The target is transcription-repair coupling factor, or a portion of it: MSHTYLTTEELSMRIKYDARTIRNQLKDSVFLEGIHYIRPFGGRKLLFIWEPIEEELLKNSAMFECFHG

The starting binder is an antibody Fv: VH: EVKLQQSGAELVKPGASVKLSCTASGFTLIKVLIHWVKQRPGQGLEWIGRINPFFGTTKYDPKFQGKATITVDMYSNIAYLRLTSLTSEDTAVYYCGRHNVRRGDILWGAGTTVTVSS VL: DIELTQSPSSVPVTLGESVSISCRSSTSANSLYGKASLYWFLQRPGQSPQLLIYYASNLASGVSDRFSGSGSGTDFTLRISRVEAGDFGVYYCLQSYLLTLTFGSGTKLEIK

In silico complex, binder last:
């Protein structure tokens, strides 16, 4: 199964959260390296993996409401 | 009560298309997945694909890529399965299923029989 | 790709007996959080599938506690105590992975 890779900005548009919120509050607390995102070049660039993120959002509906509140 | 009401039986000719419906009542489509599965006469269950109605994202089994299209109308609370280029291999019962990923439950509709006959 | 192999493919059973059905996955069903995304369904003749067990071992609402599920990783078992007439049909295991589903081959429970 192929995965869908998203930049922080693409993820921001899809889930309707600020890129700053994704970087500063969700990365490494909700979205974990090696599971929900990777560093393809080992540096600052992040690629988020949509399929595990989509599953995470459905499993944690209370967290989804928190993001919208 | 929570239920999925599926459309009635279809008798269609080879080469035609059909669109099956699955109406949700007693719940909204937000935060659930809608799956579609196929069961040929006397055979097991095959997963066709699913839609996440909130994000509009779909996934399909490779066998059904190009054959099946899953859509949803959030206004009417109806999920659809469209099958194209029908052949005798498409004669089956088709079930829709509501999957609450957080709770882990899956509820299936009663099924819609499609018969492809010349 | 995930393959689920059930055994036996059919089993004749006398009312009141206990029976076990096996499901083996080609890919571990364990999630990051330790819960196995493995499910058991019964399909009675002419009916849609009915959920029995979710997350390998949790009994679905309204389902008799004569049913129990166990296992982890790649090997899973459904046990049915004191088989009743309503238990006959085909049992399917199902694995969920990244919001996709795979069904097992099915095990038919028949009256002996």
């Amino acid at each position: 199964m192929s995965h869908t890779y998203l930049t922080t900005e693409e993820l921001s548009m899809r889930i309707k959260y600020d890129a700053r919120t994704i970087r500063n509050q969700l990365k490494d607390s909700v979205f974990l390296e090696g599971i929900h995102y990777i560093r393809p070049f080992g540096g600052r660039k992040l690629l988020f993996i949509w399929e595990p993120i989509e599953e995470e959002l459905l499993k944690n509906s209370a967290m989804f409401e928190c993001f919208h509140g | 009560e929570v239920k999925l009401q599926q459309s009635g039986a279809e008798l269609v000719k080879p080469g035609a298309s059909v669109k099956l419906s699955c109406t949700a009542s007693g719940f909204t489509l937000i935060k659930v997945l809608i799956h579609w599965v196929k069961q040929r006469p006397g055979q097991g269950l095959e997963w066709i694909g699913r839609i996440n109605p909130f994000f509009g994202t779909t996934k399909y089994d490779p066998k059904f890529q190009g054959k099946a299209t899953i859509t949803v109308d959030m206004y009417s609370n109806i999920a659809y399965l469209r099958l194209t280029s029908l052949t005798s291999e498409d004669t089956a019962v088709y079930y829709c299923g509501r999957h609450n990923v957080r709770r882990g439950d899956i509820l299936w509709g009663a099924g819609t029989t499609v018969t492809v006959s010349s | 790709d995930i393959e689920l192999t059930q055994s036996p493919s059919s089993v004749p059973v006398t009312l009141g007996e206990s029976v076990s059905i096996s499901c083996r996955s080609s890919t571990s069903a364990n999630s990051l959080y330790g819960k196995a995304s493995l499910y058991w369904f019964l399909q009675r003749p002419g009916q849609s599938p009915q959920l029995l067990i979710y997350y390998a071992s949790n009994l679905a609402s309204g389902v008799s506690d004569r049913f129990s599920g166990s296992g982890s990783g790649t090997d899973f078992t459904l046990r049915i105590s004191r088989v009743e007439a309503g238990d006959f049909g085909v049992y399917y295991c199902l694995q969920s992975y990244l919001l996709t589903l795979t069904f097992g081959s099915g095990t038919k429970l028949e009256i002996k």

The site is largely helical, combining hydrophobic residues (Ile15, Trp50, Leu57, Leu58, Phe64) with acidic ones (Glu51, Glu54, Glu55, Glu56) and the basic Lys59. Binder residues are labelled HC or LC for the heavy or light chain, unlabelled residues belong to the target, and numbering is sequential along each chain. Each design is made from, and compared with, the best so far, called the incumbent. All structures and outcomes are computational predictions, untested by experiment.

Checked in silico, HC Asn52Leu looks like a downgrade. In CDR-H2, the asparagine lies against target Glu54 and hydrogen-bonds to it. Leucine still touches Glu54 and also reaches Leu58, but its side chain cannot form the bond. That loss appears to outweigh the added packing, including new contacts with Met63 and His68 elsewhere.

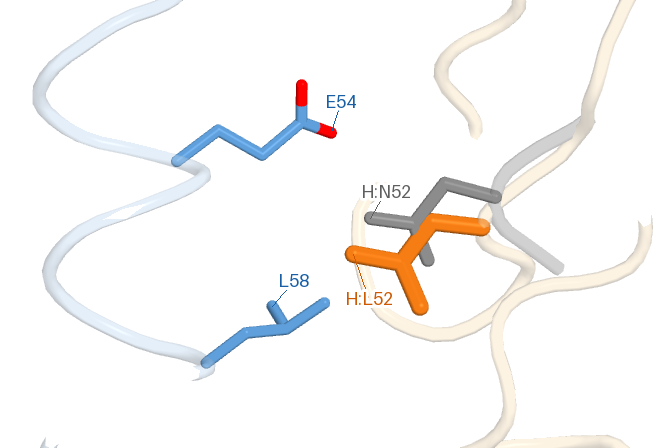
HC Asn52Leu beside target Glu54 and Leu58, with the old side chain in gray, the new one in orange and target residues in blue. The close-ups each come from a single predicted structure, whose polar contacts are dashed; a bond that most other predictions lack is treated as absent in the text.

For HC Arg50Asn, the predicted verdict is an impaired binder. This CDR-H2 arginine forms a salt bridge with target Glu54, whereas the shorter asparagine makes no lasting contact. HC Lys59 switches from Glu51 to Glu54, which suggests that one acid is covered only at the expense of another.

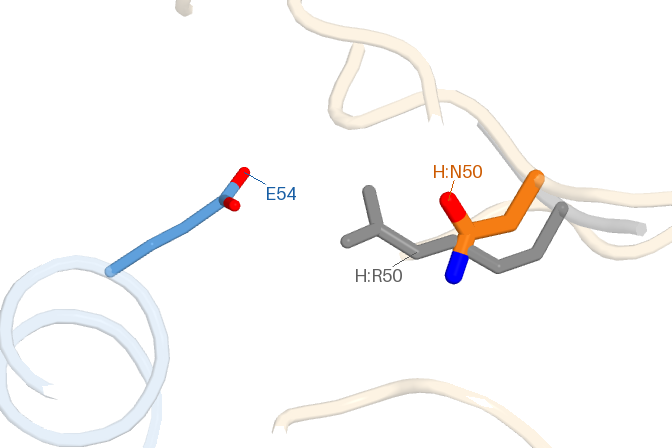
HC Arg50Asn with target Glu54.

HC Arg50Tyr produces essentially unaltered binding in the model. Tyrosine replaces the salt bridge with a hydrogen bond to target Glu54 and rests against that residue. A positive charge thus seems dispensable here, provided the side chain is long enough to offer the carboxylate a polar partner.

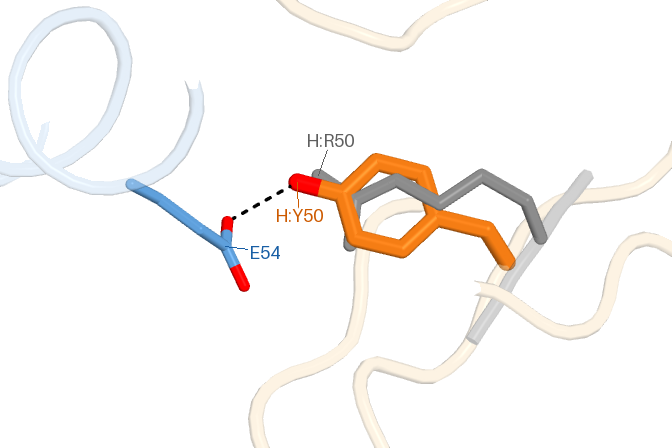
HC Arg50Tyr with target Glu54.

The computed effect of HC Lys59Arg is to leave binding about as it is. Both CDR-H2 side chains form a salt bridge with target Glu51. Arginine trades packing against Glu51 for contact with Met1 and a hydrogen bond to the Ser2 backbone, with no evident net benefit. The starting design remains the incumbent.

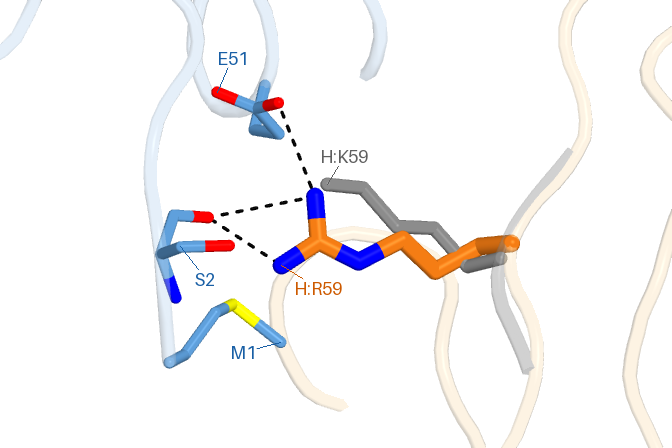
HC Lys59Arg with target Met1, Ser2 and Glu51.

In the LC Ser37Asp design, predicted binding is stronger than in the incumbent. The CDR-L1 serine has no stable target contact, but aspartate forms a salt bridge with target Lys59, and LC Tyr33 gains contact with Glu55. The new carboxylate also lies near the like-charged Glu55, a cost the bridge apparently outweighs. This swap is carried forward.

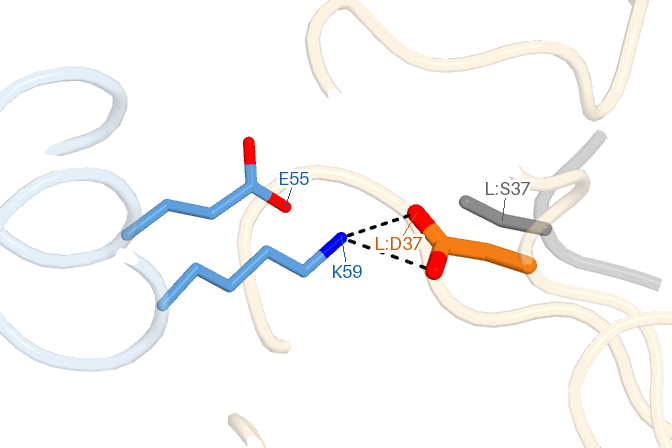
LC Ser37Asp with target Glu55 and Lys59.

Modelled on the new incumbent, HC Asn52Leu again looks like a downgrade. Leucine once more gives up the hydrogen bond to target Glu54 and gains contact with Leu58. Elsewhere, the LC Leu98 backbone bonds to Glu55, while HC Phe54 loses His68 and LC Tyr33 loses Glu55. The same result in both backgrounds supports a preference for a polar partner at Glu54.

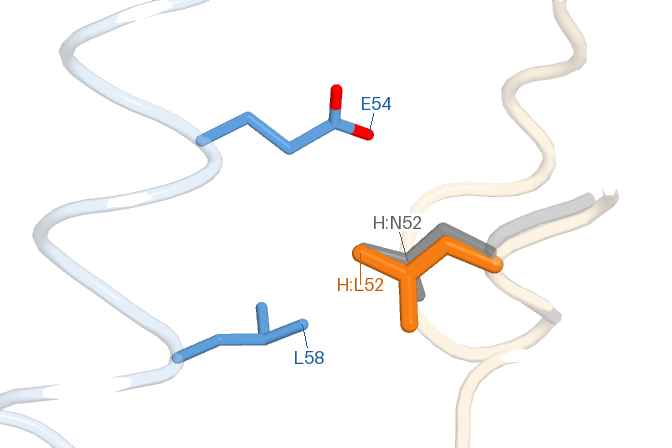
HC Asn52Leu with target Glu54 and Leu58.

The computed verdict on LC Leu32Tyr is an equivalent binder. Leucine and tyrosine at this CDR-L1 position both lean on target Ile35, and the added ring and hydroxyl find no new partner. The swap is not retained.

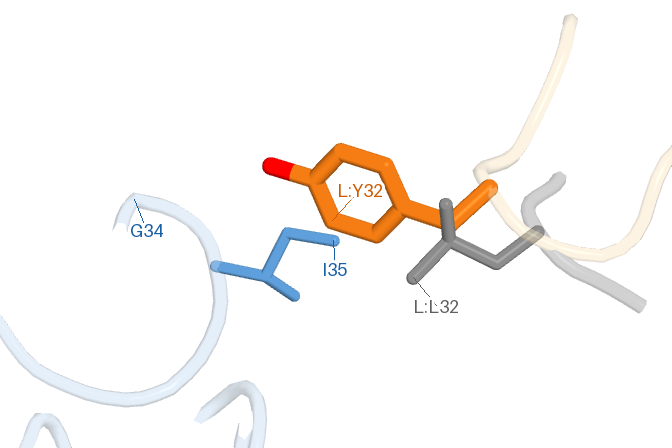
LC Leu32Tyr with target Gly34 and Ile35.

HC Arg102Met produces little change in predicted binding. In the incumbent, this CDR-H3 arginine lies against target Lys59 and Ser61 without a salt bridge, so a long, uncharged methionine can plausibly do the same job. It keeps both contacts, and HC Phe55 picks up Phe67, but the incumbent stands.

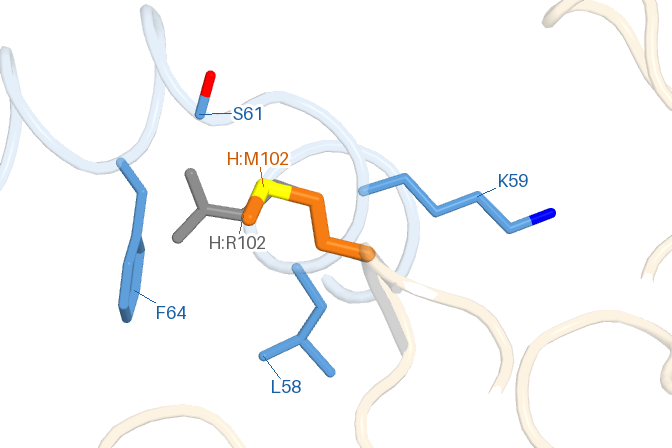
HC Arg102Met with target Leu58, Lys59, Ser61 and Phe64.

The expected effect of HC Phe55Trp/Arg102Ile is to weaken binding. The CDR-H2 phenylalanine sits among target Ile15, Trp50 and Leu57. Tryptophan loses Ile15 while adding Glu54, Leu58 and Phe64. In CDR-H3, isoleucine only grazes Leu58, Lys59 and Ser61, where arginine packed against the latter two. A poorer fit of the larger ring or looser CDR-H3 packing could be responsible, and this design does not separate them.

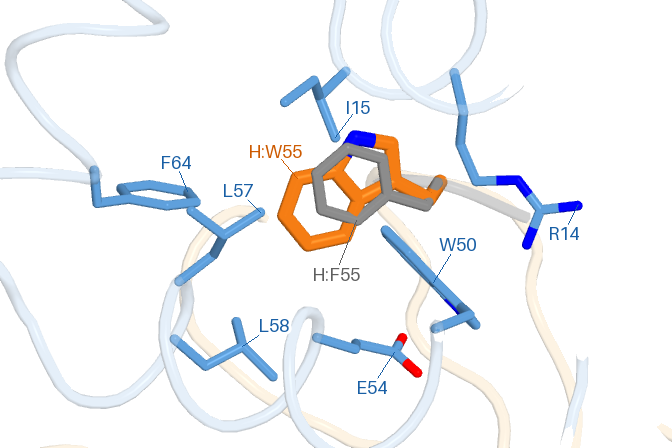
HC Phe55Trp with target Ile15, Trp50, Glu54, Leu57, Leu58 and Phe64.

In the HC Arg50Ile design, modelled binding is far weaker than in the incumbent. No reliable pose emerges, so the new contacts cannot be described. Isoleucine can offer target Glu54 neither arginine's salt bridge nor tyrosine's hydrogen bond, and a branched hydrocarbon probably makes a poor neighbour for that charge.

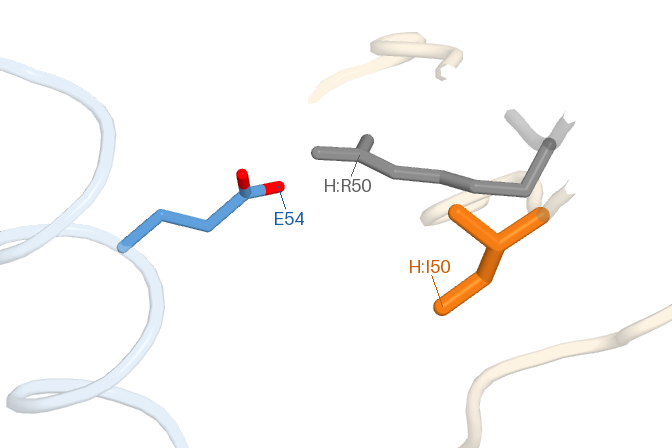
HC Arg50Ile with target Glu54.

Checked in silico, LC Tyr33Trp/Leu98Arg looks like a wash. In CDR-L1, tryptophan preserves the packing against target Glu55, Glu56 and Lys59 but drops the hydrogen bond to Glu56. In CDR-L3, arginine keeps leucine's contacts with Met1, Glu51 and Pro52 and adds a salt bridge to Glu55. The gain and loss may cancel, or both may be small. Neither swap is kept.

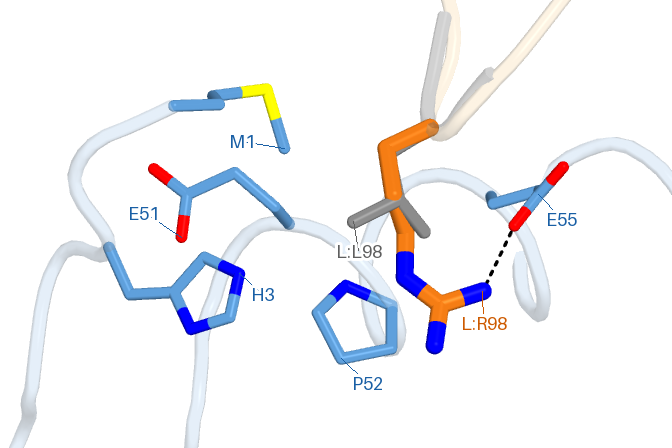
LC Leu98Arg with target Met1, His3, Glu51, Pro52 and Glu55.

For HC Leu33Gly, the predicted verdict is a severely impaired binder. The CDR-H1 leucine rests on target Leu58, and with glycine the binder can no longer be placed with confidence. Removing the side chain may leave a cavity at a hydrophobic contact, and glycine's flexibility may also unsettle the loop.

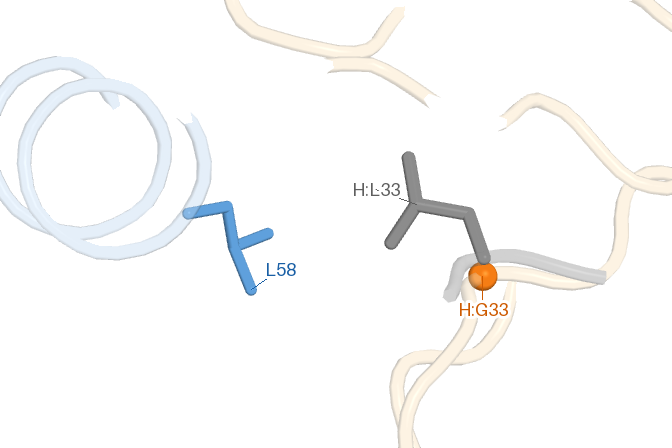
HC Leu33Gly with target Leu58.

HC Pro53Ala produces about the same computed binding. Neither residue at this CDR-H2 position holds a contact with the target. HC Arg102 gains contact with His68 as HC Phe54 loses it, and HC Asn52 loses its packing against Glu54. The loop appears to tolerate losing the rigid proline, and the incumbent is unchanged.

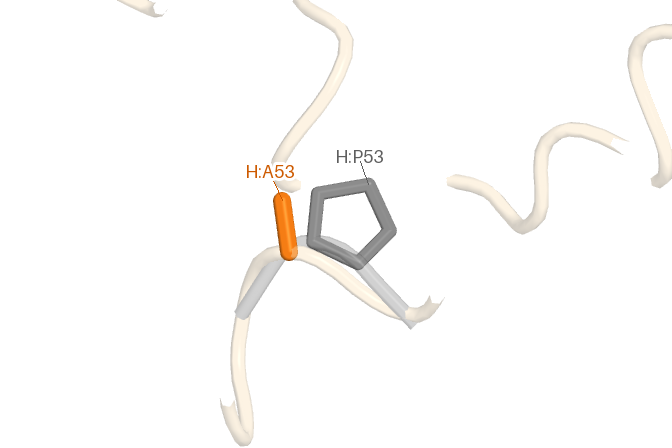
HC Pro53Ala, with no target residue near enough to be drawn.

The predicted effect of LC Leu32Tyr/Tyr33Arg is to strengthen binding. Whereas LC Leu32 touched target Ile35, LC Tyr32 takes over the former role of LC Tyr33, lying against Glu55, Glu56 and Lys59 and hydrogen-bonding to Glu56. LC Arg33 adds a salt bridge to Glu56, and HC Phe55 gains Phe67. Since LC Leu32Tyr alone was neutral, the benefit presumably comes from the arginine or from the pair acting together. Both swaps join LC Ser37Asp in the incumbent.

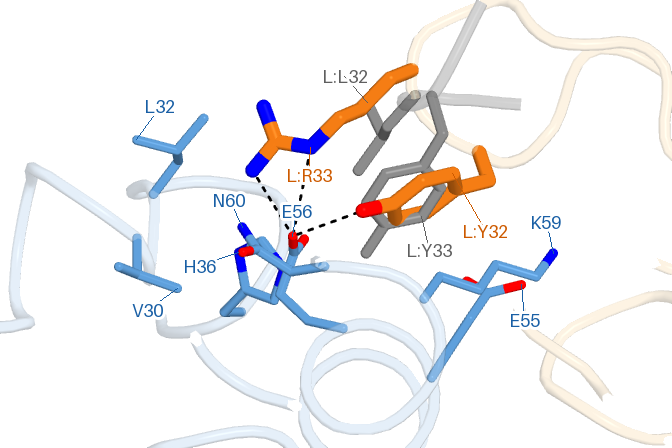
LC Leu32Tyr/Tyr33Arg with target Leu32, His36, Glu55, Glu56, Lys59 and Asn60, the old binder superposed on the new pose.

In the HC Phe55Pro design, binding is expected to be weaker than in the incumbent. Proline retains target Trp50 but gives up Ile15, Leu57 and Phe67. LC Tyr32 also shifts its packing from Glu55, Glu56 and Lys59 to Ile35. Proline is probably too small to cover the hydrophobic patch, and it may distort the CDR-H2 backbone.

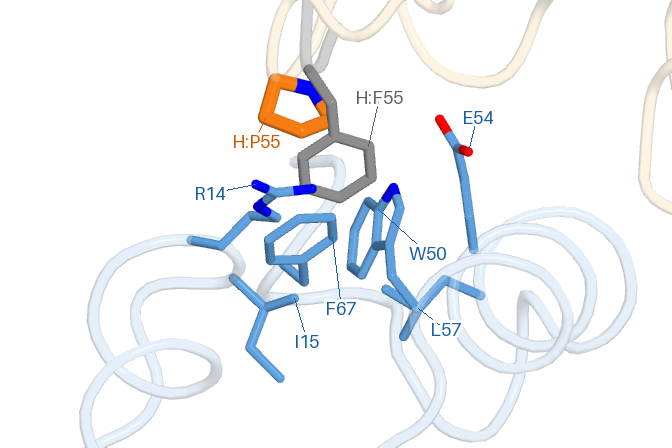
HC Phe55Pro with target Ile15, Trp50, Leu57 and Phe67.

Assessed in silico, LC Ser31Asp looks like an upgrade. This CDR-L1 serine has no persistent target contact, while aspartate forms a salt bridge with target Lys59, joining LC Asp37. LC Tyr32 exchanges packing against Glu55 and Lys59 for target Leu32, Ile35 and His36, and HC Ile30 loses a backbone hydrogen bond to His68. The added charge pairing is a likely source of the gain, although the repacking may contribute. The swap is retained.

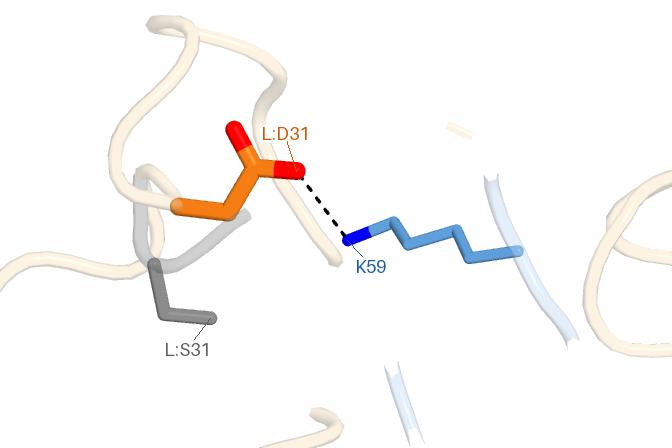
LC Ser31Asp with target Lys59.

The best design overall carries LC Ser31Asp/Leu32Tyr/Tyr33Arg/Ser37Asp: VH: EVKLQQSGAELVKPGASVKLSCTASGFTLIKVLIHWVKQRPGQGLEWIGRINPFFGTTKYDPKFQGKATITVDMYSNIAYLRLTSLTSEDTAVYYCGRHNVRRGDILWGAGTTVTVSS VL: DIELTQSPSSVPVTLGESVSISCRSSTSANDYRGKADLYWFLQRPGQSPQLLIYYASNLASGVSDRFSGSGSGTDFTLRISRVEAGDFGVYYCLQSYLLTLTFGSGTKLEIK

Its predicted binding is far better than that of the starting design, and its modelled interface is moderately confident. Every retained swap lies in CDR-L1.

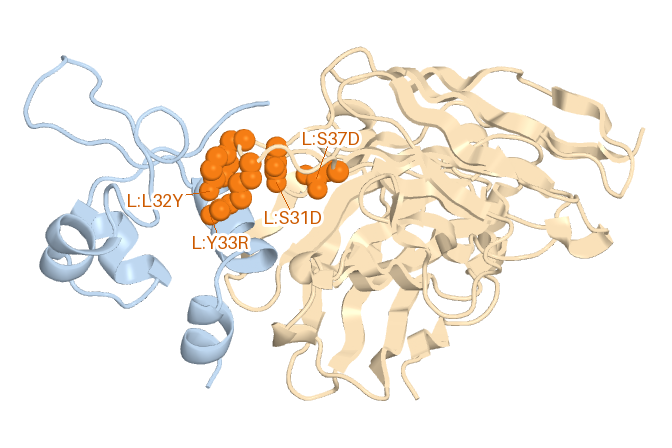
The final complex, with the target in pale blue, the binder in pale orange and the side chains of LC Ser31Asp/Leu32Tyr/Tyr33Arg/Ser37Asp as orange spheres.

The predictions favor a binder that covers the target's hydrophobic surface and matches the charges around it. On the heavy chain, this means HC Leu33 against target Leu58 and the ring of HC Phe55 over Ile15, Trp50 and Leu57. Target Glu54 is best served by polar partners: asparagine at HC 52, and arginine or tyrosine at HC 50. Either lysine or arginine at HC 59 pairs with Glu51, while HC 53 tolerates alanine and HC 102 methionine.

On the light chain, the predictions favor aspartates at LC 31 and LC 37 facing target Lys59, with LC Tyr32 and LC Arg33 together engaging Glu56. They disfavor aliphatic residues at HC 50 or HC 52, a side chain at HC 50 too short to reach Glu54, glycine at HC 33 and proline at HC 55. Extra contacts alone do not reliably improve predicted binding, particularly when they cost a hydrogen bond to one of the target's glutamates.